# Nanobody substitutions against a ribbon-helix-helix domain-containing protein

The target was a ribbon-helix-helix domain-containing protein.

Target sequence: MCKLFIKADPALWESHTRSLRIDGMVTSVRLENFFWTTLDEIARRDSMNSVQLIAKLYNESIDAGHDLGNFTSFLRVCCGRYLALQLSGDIPARADIPIAALDADSILDAEKVNYH

Starting nanobody, numbered sequentially along the chain: DVQLVESGGGLVQPGGSLRLSCAASGRTLSTAVTGWFRQAPGKAREFVVAILPENISVDAVSLEGRFTISRDNAKNTVYLQINSLRPEDTAVYYCASSTGNLLGNLEDASQYDYWGQGTLVTVSS

The two are predicted to dock like this:
Amino acid sequence: MCKLFIKADPALWESHTRSLRIDGMVTSVRLENFFWTTLDEIARRDSMNSVQLIAKLYNESIDAGHDLGNFTSFLRVCCGRYLALQLSGDIPARADIPIAALDADSILDAEKVNYH
Amino acid sequence: DVQLVESGGGLVQPGGSLRLSCAASGRTLSTAVTGWFRQAPGKAREFVVAILPENISVDAVSLEGRFTISRDNAKNTVYLQINSLRPEDTAVYYCASSTGNLLGNLEDASQYDYWGQGTLVTVSS
């Protein structure tokens, strides 16, 4: 059995729920601690708290007409994409470079090529 | 200097409601993270709810949405509305504020720079 996965700290997949009120809308977000840590890292790059990042993404999802029934899955995918884009070099590993400073269109185009 | 003064505590019956106030001087709460914490006798201090500058709030899930935070920027005051009070809500309630936007864990008391003296809420059994 792979020791790398089995002997990882169980706290990583322990779930934590936050109840958020965003402009009068109440939503609950239940994520594993691994994803909370990843969201905190993403948010810190742009000088915000993970709660502020979630609220921003929530409102942008409404504006884009997304189905909010999948919002928690959307957040996990954002975390996975963030880590994959760091690995590929499309997002710099340097935490002092904000996500907002990146060329989103170029990154999205490169991502399409990788996932054809 | 910065002061946070809680008020509105008292004795209430189970199922009742209470509104606590936290008036600030020496700093503007509209640009800060402000939270409510509580400490029951013989227990550790615990997170209740926080409000961020964008009028976004987070509450402890264990409290089942019974605790609502709001802010009145004109009065530089944050409120805690407590509904459906239970005997286990008996505690000293503390207001806390950060120096600016808080980038760490909002539930972590060590992230808050200024603290009030607390106001006692007692729920009769």
């Amino acid at each position: 059995m792979c020791k790398l996965f089995i002997k990882a700290d169980p706290a990583l997949w322990e779930s934590h729920t936050r109840s958020l009120r965003i402009d009068g809308m109440v939503t609950s977000v239940r994520l594993e601690n691994f994803f909370w840590t990843t969201l905190d890292e993403i948010a810190r790059r742009d000088s915000m708290n993970s709660v502020q990042l979630i609220a921003k993404l929530y409102n942008e999802s409404i504006d884009a007409g997304h189905d909010l029934g999948n919002f928690t899955s959307f957040l996990r995918v954002c975390c996975g994409r963030y880590l994959a884009l760091q690995l590929s070099g499309d997002i710099p590993a340097r935490a002092d470079i904000p996500i907002a400073a990146l060329d989103a269109d170029s990154i999205l185009d490169a991502e399409k090529v990788n996932y054809h | 200097d910065v002061q946070l003064v809680e008020s509105g505590g008292g004795l209430v019956q189970p199922g009742g409601s209470l509104r606590l106030s936290c008036a600030a001087s020496g700093r503007t709460l509209s640009t800060a993270v402000t939270g409510w914490f509580r400490q029951a006798p013989g227990k550790a201090r615990e997170f209740v709810v926080a409000i961020l500058p964008e009028n976004i709030s987070v509450d402890a899930v264990s409290l089942e949405g019974r605790f609502t935070i709001s802010r009145d920027n004109a009065k530089n005051t944050v409120y805690l509305q407590i509904n459906s009070l239970r005997p286990e809500d008996t505690a000293v309630y503390y207001c806390a504020s950060s120096t600016g936007n808080l980038l760490g864990n909002l539930e972590d008391a060590s992230q808050y720079d200024y603290w009030g003296q607390g106001t006692l809420v007692t729920v009769s059994s």

All structures and binding effects described here were computed, not measured.

## Step 1. N101Y

Asn101, in the nanobody's CDR3, hydrogen-bonded to target Gln52. The N101Y mutation severely compromised predicted affinity, and the starting design remained the baseline. The variant could not be placed reliably on the target. Tyrosine's ring was probably too large for a site that suited a short amide.

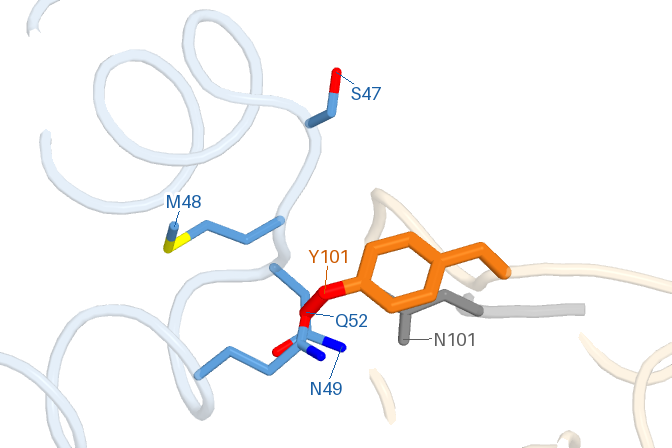
N101Y near target Ser47, Met48, Asn49 and Gln52, with the old side chain gray, the new one orange and target residues blue. Dashes in these pictures mark polar contacts in a single prediction; a bond that most other predictions lack is treated as absent in the text.

## Step 2. S57N

Ser57, in CDR2, formed a backbone-to-backbone hydrogen bond with Arg21 on a target strand. Incorporating S57N was predicted to reduce affinity sharply, and it was discarded. No dependable binding geometry emerged. Asparagine retains the same backbone groups, but its weaker preference for extended conformations may have disturbed the pairing.

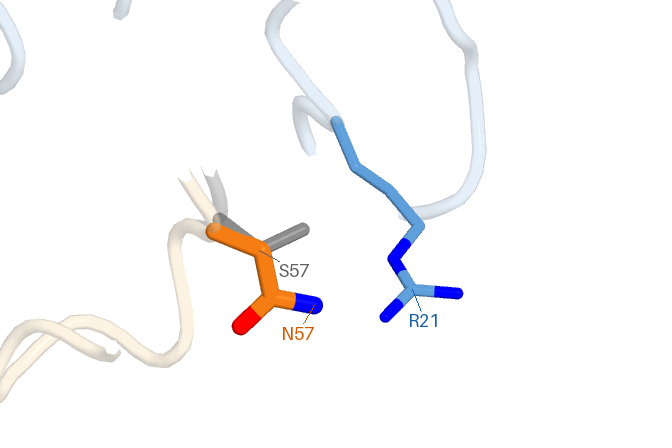
S57N beside target Arg21.

## Step 3. L102R

Leu102, in CDR3, hydrogen-bonded through its backbone to target Asn49. With L102R, modelled binding dropped steeply, so the baseline stood. The variant's position on the target was uncertain. The original bond does not explain the loss, although a long, charged side chain may have unsettled the loop presenting it.

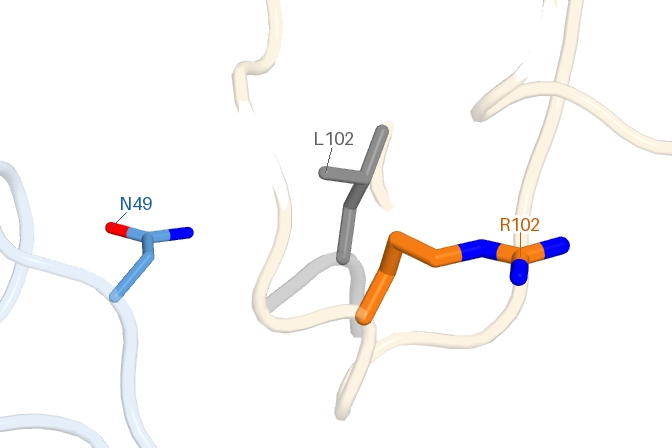
L102R beside target Asn49.

## Step 4. N55I

Asn55, in CDR2, only grazed target Arg21. The N55I mutation greatly weakened predicted affinity and was dropped. No reliable complex was obtained, and so slight a contact cannot account for the effect. Asparagine adopts turn conformations that β-branched isoleucine resists, so loop shape may have been responsible.

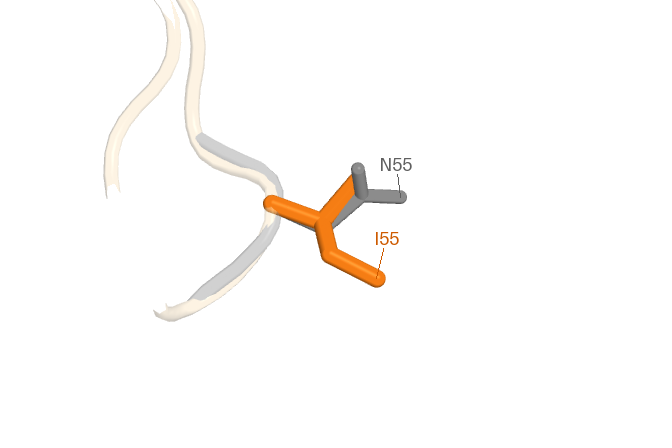
N55I, with the variant overlaid on the earlier design's pose and no target residue near enough to draw.

## Step 5. L106F

Leu106, in CDR3, packed against Val51 on a target helix. Incorporating L106F lowered the expected affinity, and leucine was retained. The model did not settle on a trustworthy arrangement. Phenylalanine preserved the hydrophobic character, which suggested that its bulk or rigidity was the difficulty.

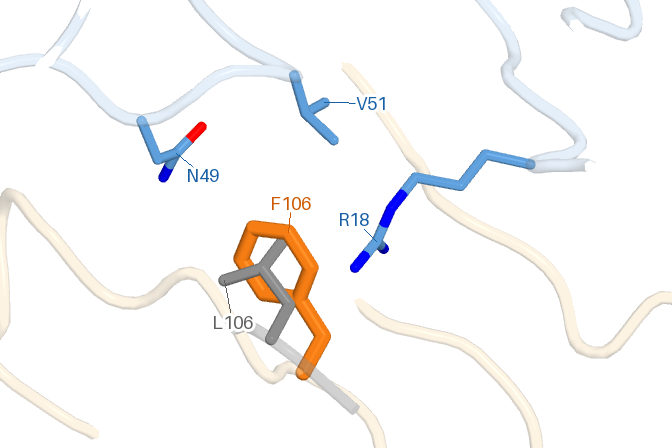
L106F near target Arg18, Asn49 and Val51.

## Step 6. S57T/L106T/E107F

In the baseline, nanobody Ser57 paired with the backbone of target Arg21, Leu106 lay against target Val51, and Glu107 hydrogen-bonded to target His16. With S57T/L106T/E107F, modelled binding held roughly steady, and the set was not adopted.

Thr57 kept the backbone bond, consistent with threonine's preference for strands. Thr106 rested on target Asn49, while Phe107 exchanged the His16 bond for packing against target Arg18, Trp36 and Val51. Gains and losses may have cancelled, but the individual effects could not be separated.

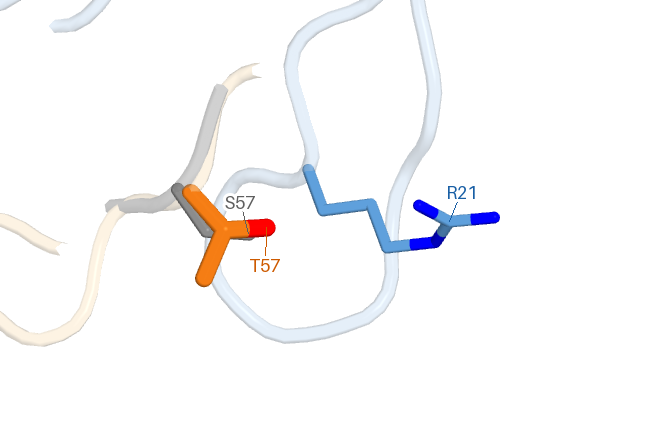
The S57T substitution beside target Arg21.

## Step 7. D59Y

Asp59, in CDR2, paired backbone to backbone with target Ser19 and made a further hydrogen bond to that residue. The D59Y mutation compromised predicted affinity and was not kept. The binding mode was left unresolved. An aromatic ring in place of a carboxylate may have fitted poorly against this polar stretch of strand.

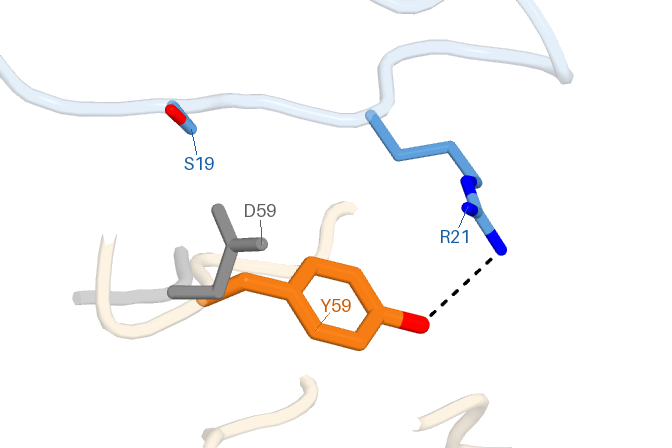
D59Y near target Ser19 and Arg21.

## Step 8. L52M

Leu52, in CDR2, packed against Val51 and Gln52 of the target helix. Incorporating L52M was predicted to boost affinity, and the variant became the baseline.

Met52 touched the same target residues. Elsewhere, nanobody Glu107 gained a salt bridge to target Arg18, and nanobody Val58 lost contact with target Leu20. The flexible, unbranched methionine may have let the interface settle more favorably while preserving hydrophobic packing.

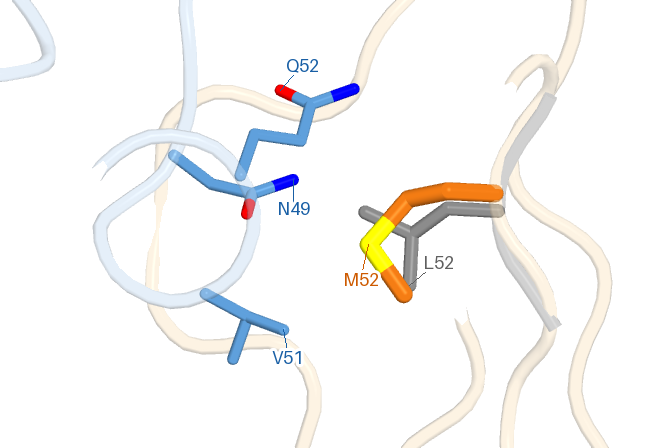
L52M near target Asn49, Val51 and Gln52.

## Step 9. N101S

In the new baseline, nanobody Asn101 hydrogen-bonded to both target Gln52 and the backbone of target Ser47. With N101S, computed binding fell sharply, and the substitution was rejected. No convincing placement was found. Serine was probably too short to bridge these partners. Together with the tyrosine result, this pointed to a need for asparagine's particular reach and bonding pattern.

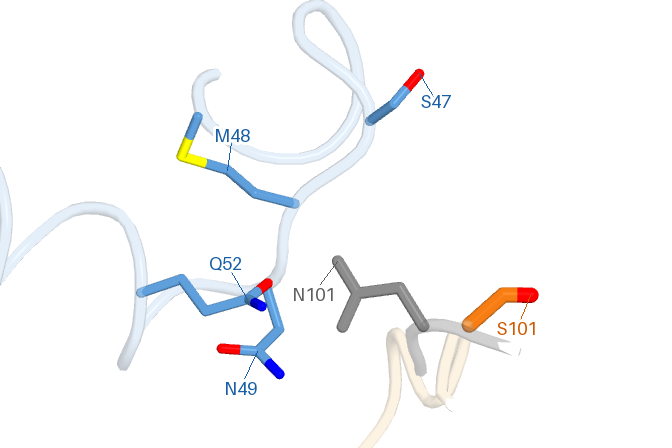
N101S near target Ser47, Met48, Asn49 and Gln52.

## Step 10. L106V

Nanobody Leu106 now packed against target Asn49 and Val51. The L106V mutation raised predicted affinity and was carried forward with Met52.

Val106 kept the Asn49 contact but no longer reached Val51, so added contact did not explain the gain. A compact side chain may have relieved crowding, which would fit both the loss with phenylalanine and the tolerance of the threonine-containing combination.

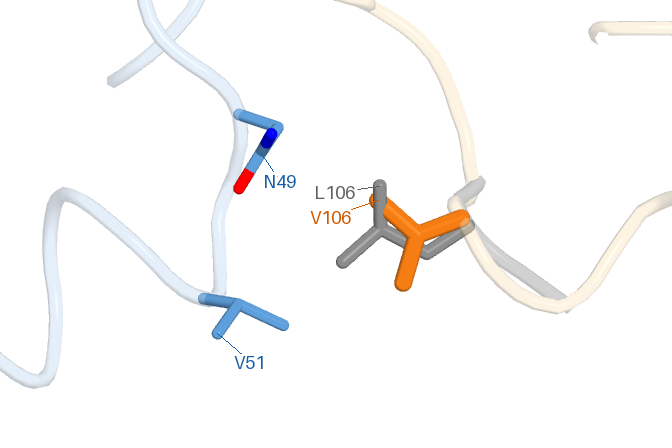
L106V near target Asn49 and Val51.

## Step 11. E54S

Glu54, in CDR2, both hydrogen-bonded to and packed against target Gln52. Incorporating E54S greatly reduced the expected affinity, leaving the baseline unchanged. The variant had no well-defined position on the target. Serine probably lacked the length to sustain either interaction.

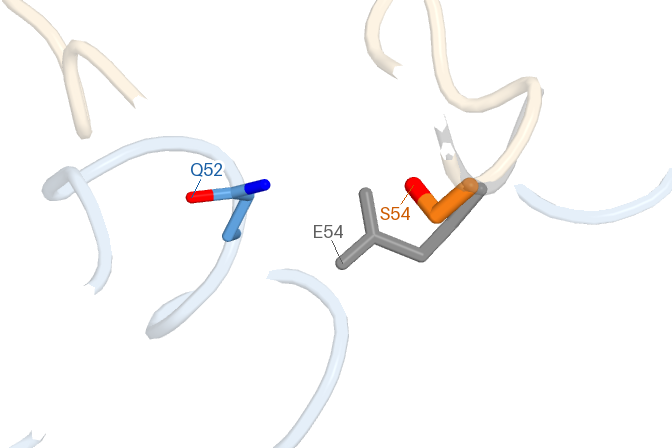
E54S beside target Gln52, with the variant overlaid on the earlier design's pose.

## Step 12. L103G

Leu103, in CDR3, packed against Ser47 and Met48 in a target loop. With L103G, modelled binding dropped markedly, and leucine stayed.

The Gly103 backbone hydrogen-bonded to target Arg44, and nanobody Asn101 gained packing on target Ser47. However, hydrogen bonds from nanobody Asn101, Leu102 and Glu107 to target Gln52, Asn49 and His16, respectively, disappeared. Leucine therefore seemed to anchor CDR3, which flexible glycine could not do.

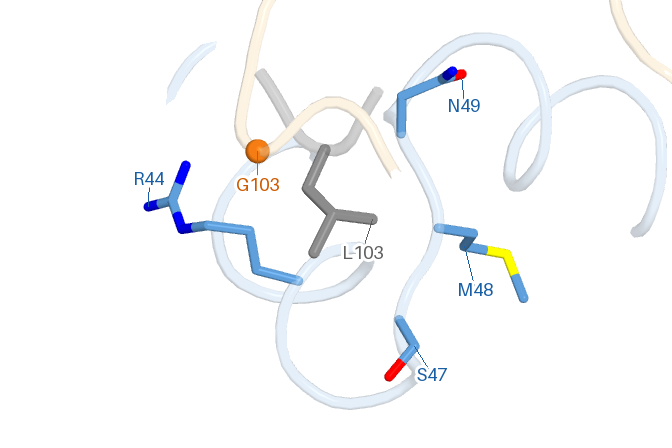
L103G near target Arg44, Ser47, Met48 and Asn49.

## Step 13. G104E

Gly104, in CDR3, made only marginal contact with target Asn49. The G104E mutation severely compromised predicted affinity and was set aside.

Glu104 formed a salt bridge with target Arg44, and nanobody Leu102 gained packing on target Ser47, Met48 and Asn49. Meanwhile, nanobody Val58 lost its packing on target Arg18, Asp59 lost its additional bond to target Ser19, and Asn101 lost its bond to the target Ser47 backbone. Replacing glycine may have reshaped the loop at a cost the new charge pair could not repay.

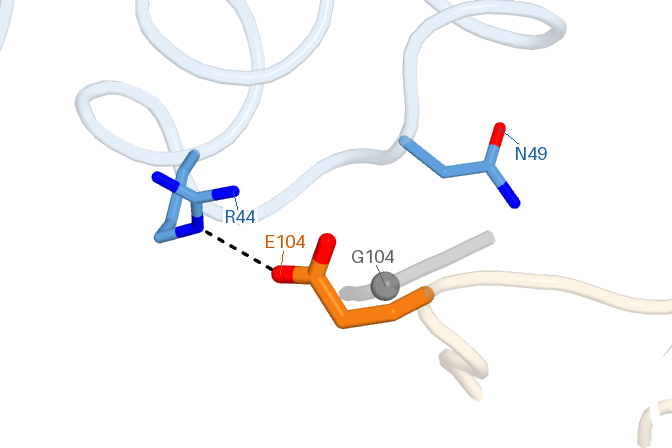
G104E near target Arg44 and Asn49.

## Step 14. I56W/L102P/G104E

Ile56, in CDR2, packed against target Ala55. Nanobody Leu102 made its backbone bond to target Asn49, which Gly104 brushed. Incorporating I56W/L102P/G104E was predicted to reduce affinity, and none of these substitutions was retained at this step.

Trp56 packed against target Ile22, Gln52, Ala55 and Lys56 and hydrogen-bonded to target Asp23. Pro102, which has no backbone NH, only skimmed target Asn49, and Glu104 scarcely reached target Asp40. Packing was also lost between nanobody Glu54 and target Gln52, and between nanobody Leu103 and target Ser47. Disruption of CDR3 may have outweighed the tryptophan contacts, although the combination left this unproven.

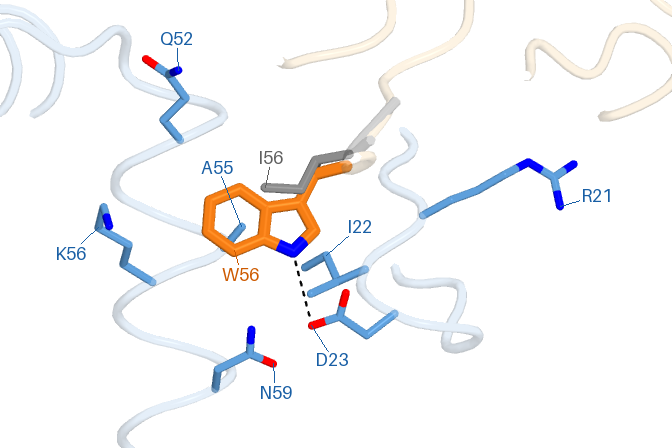
The I56W substitution near target Arg21, Ile22, Asp23, Gln52, Ala55, Lys56 and Asn59.

## Step 15. V33I

Val33, in CDR1, lightly touched target Asn49. With V33I, computed binding fell steeply, and the baseline was kept. Ile33 made the same faint contact, so the interface offered no explanation. The extra carbon may have crowded neighboring nanobody loops.

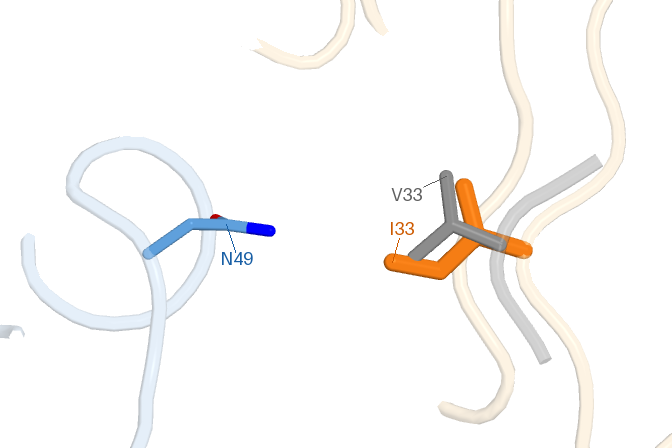
V33I beside target Asn49.

## Step 16. I56A

Nanobody Ile56 still rested on target Ala55. The I56A mutation left predicted affinity essentially unchanged and was not taken forward. Ala56 made only glancing contact with target Arg21 and Ala55, suggesting that the isoleucine had contributed little.

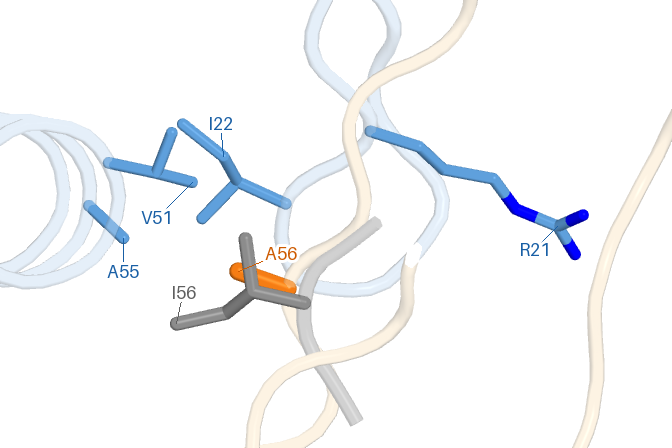
I56A near target Arg21, Ile22, Val51 and Ala55.

## Step 17. I56W/D59E/Q111E

Nanobody Ile56 packed on target Ala55, Asp59 made its backbone and additional bonds to target Ser19, and Gln111 in CDR3 had no persistent target contact. Incorporating I56W/D59E/Q111E boosted the expected affinity, and the variant became the baseline.

Trp56 again lay against target Ile22, Gln52, Ala55 and Lys56 and hydrogen-bonded to target Asp23. Glu59 kept only the backbone pairing with target Ser19, and Glu111 made no lasting contact. The indole, offering a broad face and a hydrogen-bond donor, was a plausible source of the gain, but no variant tested it alone.

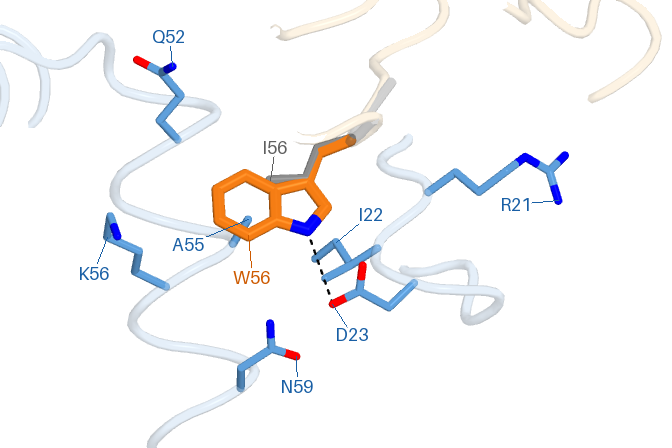
The I56W substitution near target Arg21, Ile22, Asp23, Gln52, Ala55, Lys56 and Asn59.

## Final design and target preferences

The best design carried L52M/I56W/D59E/L106V/Q111E. Its predicted binding was far stronger than that of the starting nanobody, and its interface was modelled with confidence.

Final sequence: DVQLVESGGGLVQPGGSLRLSCAASGRTLSTAVTGWFRQAPGKAREFVVAIMPENWSVEAVSLEGRFTISRDNAKNTVYLQINSLRPEDTAVYYCASSTGNLLGNVEDASEYDYWGQGTLVTVSS

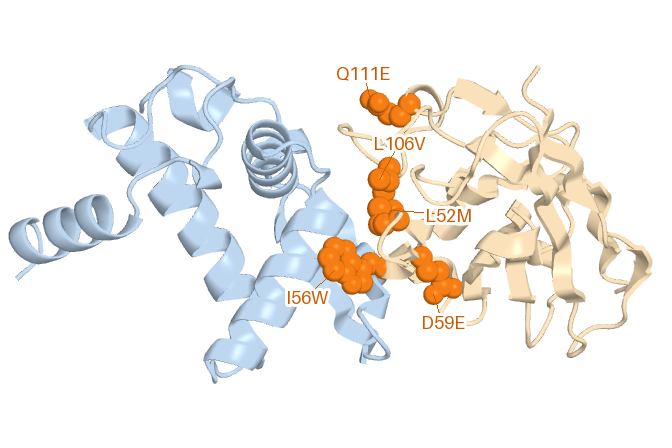
The final complex, with the target pale blue, the nanobody pale orange and side chains differing from the start as orange spheres.

In CDR2, the predictions favored backbone pairing of positions 57 and 59 with target Arg21 and Ser19, using serine or possibly threonine at 57 and an acidic residue at 59. Nanobody Val58 and framework Val61 supplied adjacent packing. Against the target helix, they favored flexible, hydrophobic Met52 and a Glu54 long enough to reach target Gln52. Position 56 tolerated alanine, but tryptophan filled more of the surface between target Ile22 and the helix and appeared in the best combination.

In CDR3, the predictions favored Asn101 bridging target Ser47 and Gln52, Leu102 presenting its backbone to target Asn49, hydrophobic Leu103 against target Arg44, Ser47 and Met48, and compact valine at 106. Nanobody Asn105 and Glu107 provided polar partners for target Arg18, with Glu107 also engaging target His16.

The predictions disfavored aromatic rings at nanobody positions 59, 101 and 106, shortened side chains at 54, 101 and 103, asparagine at 57 and arginine at 102. They also argued for keeping Val33, Asn55 and Gly104, which hardly touched the target but may have supported the loops that did.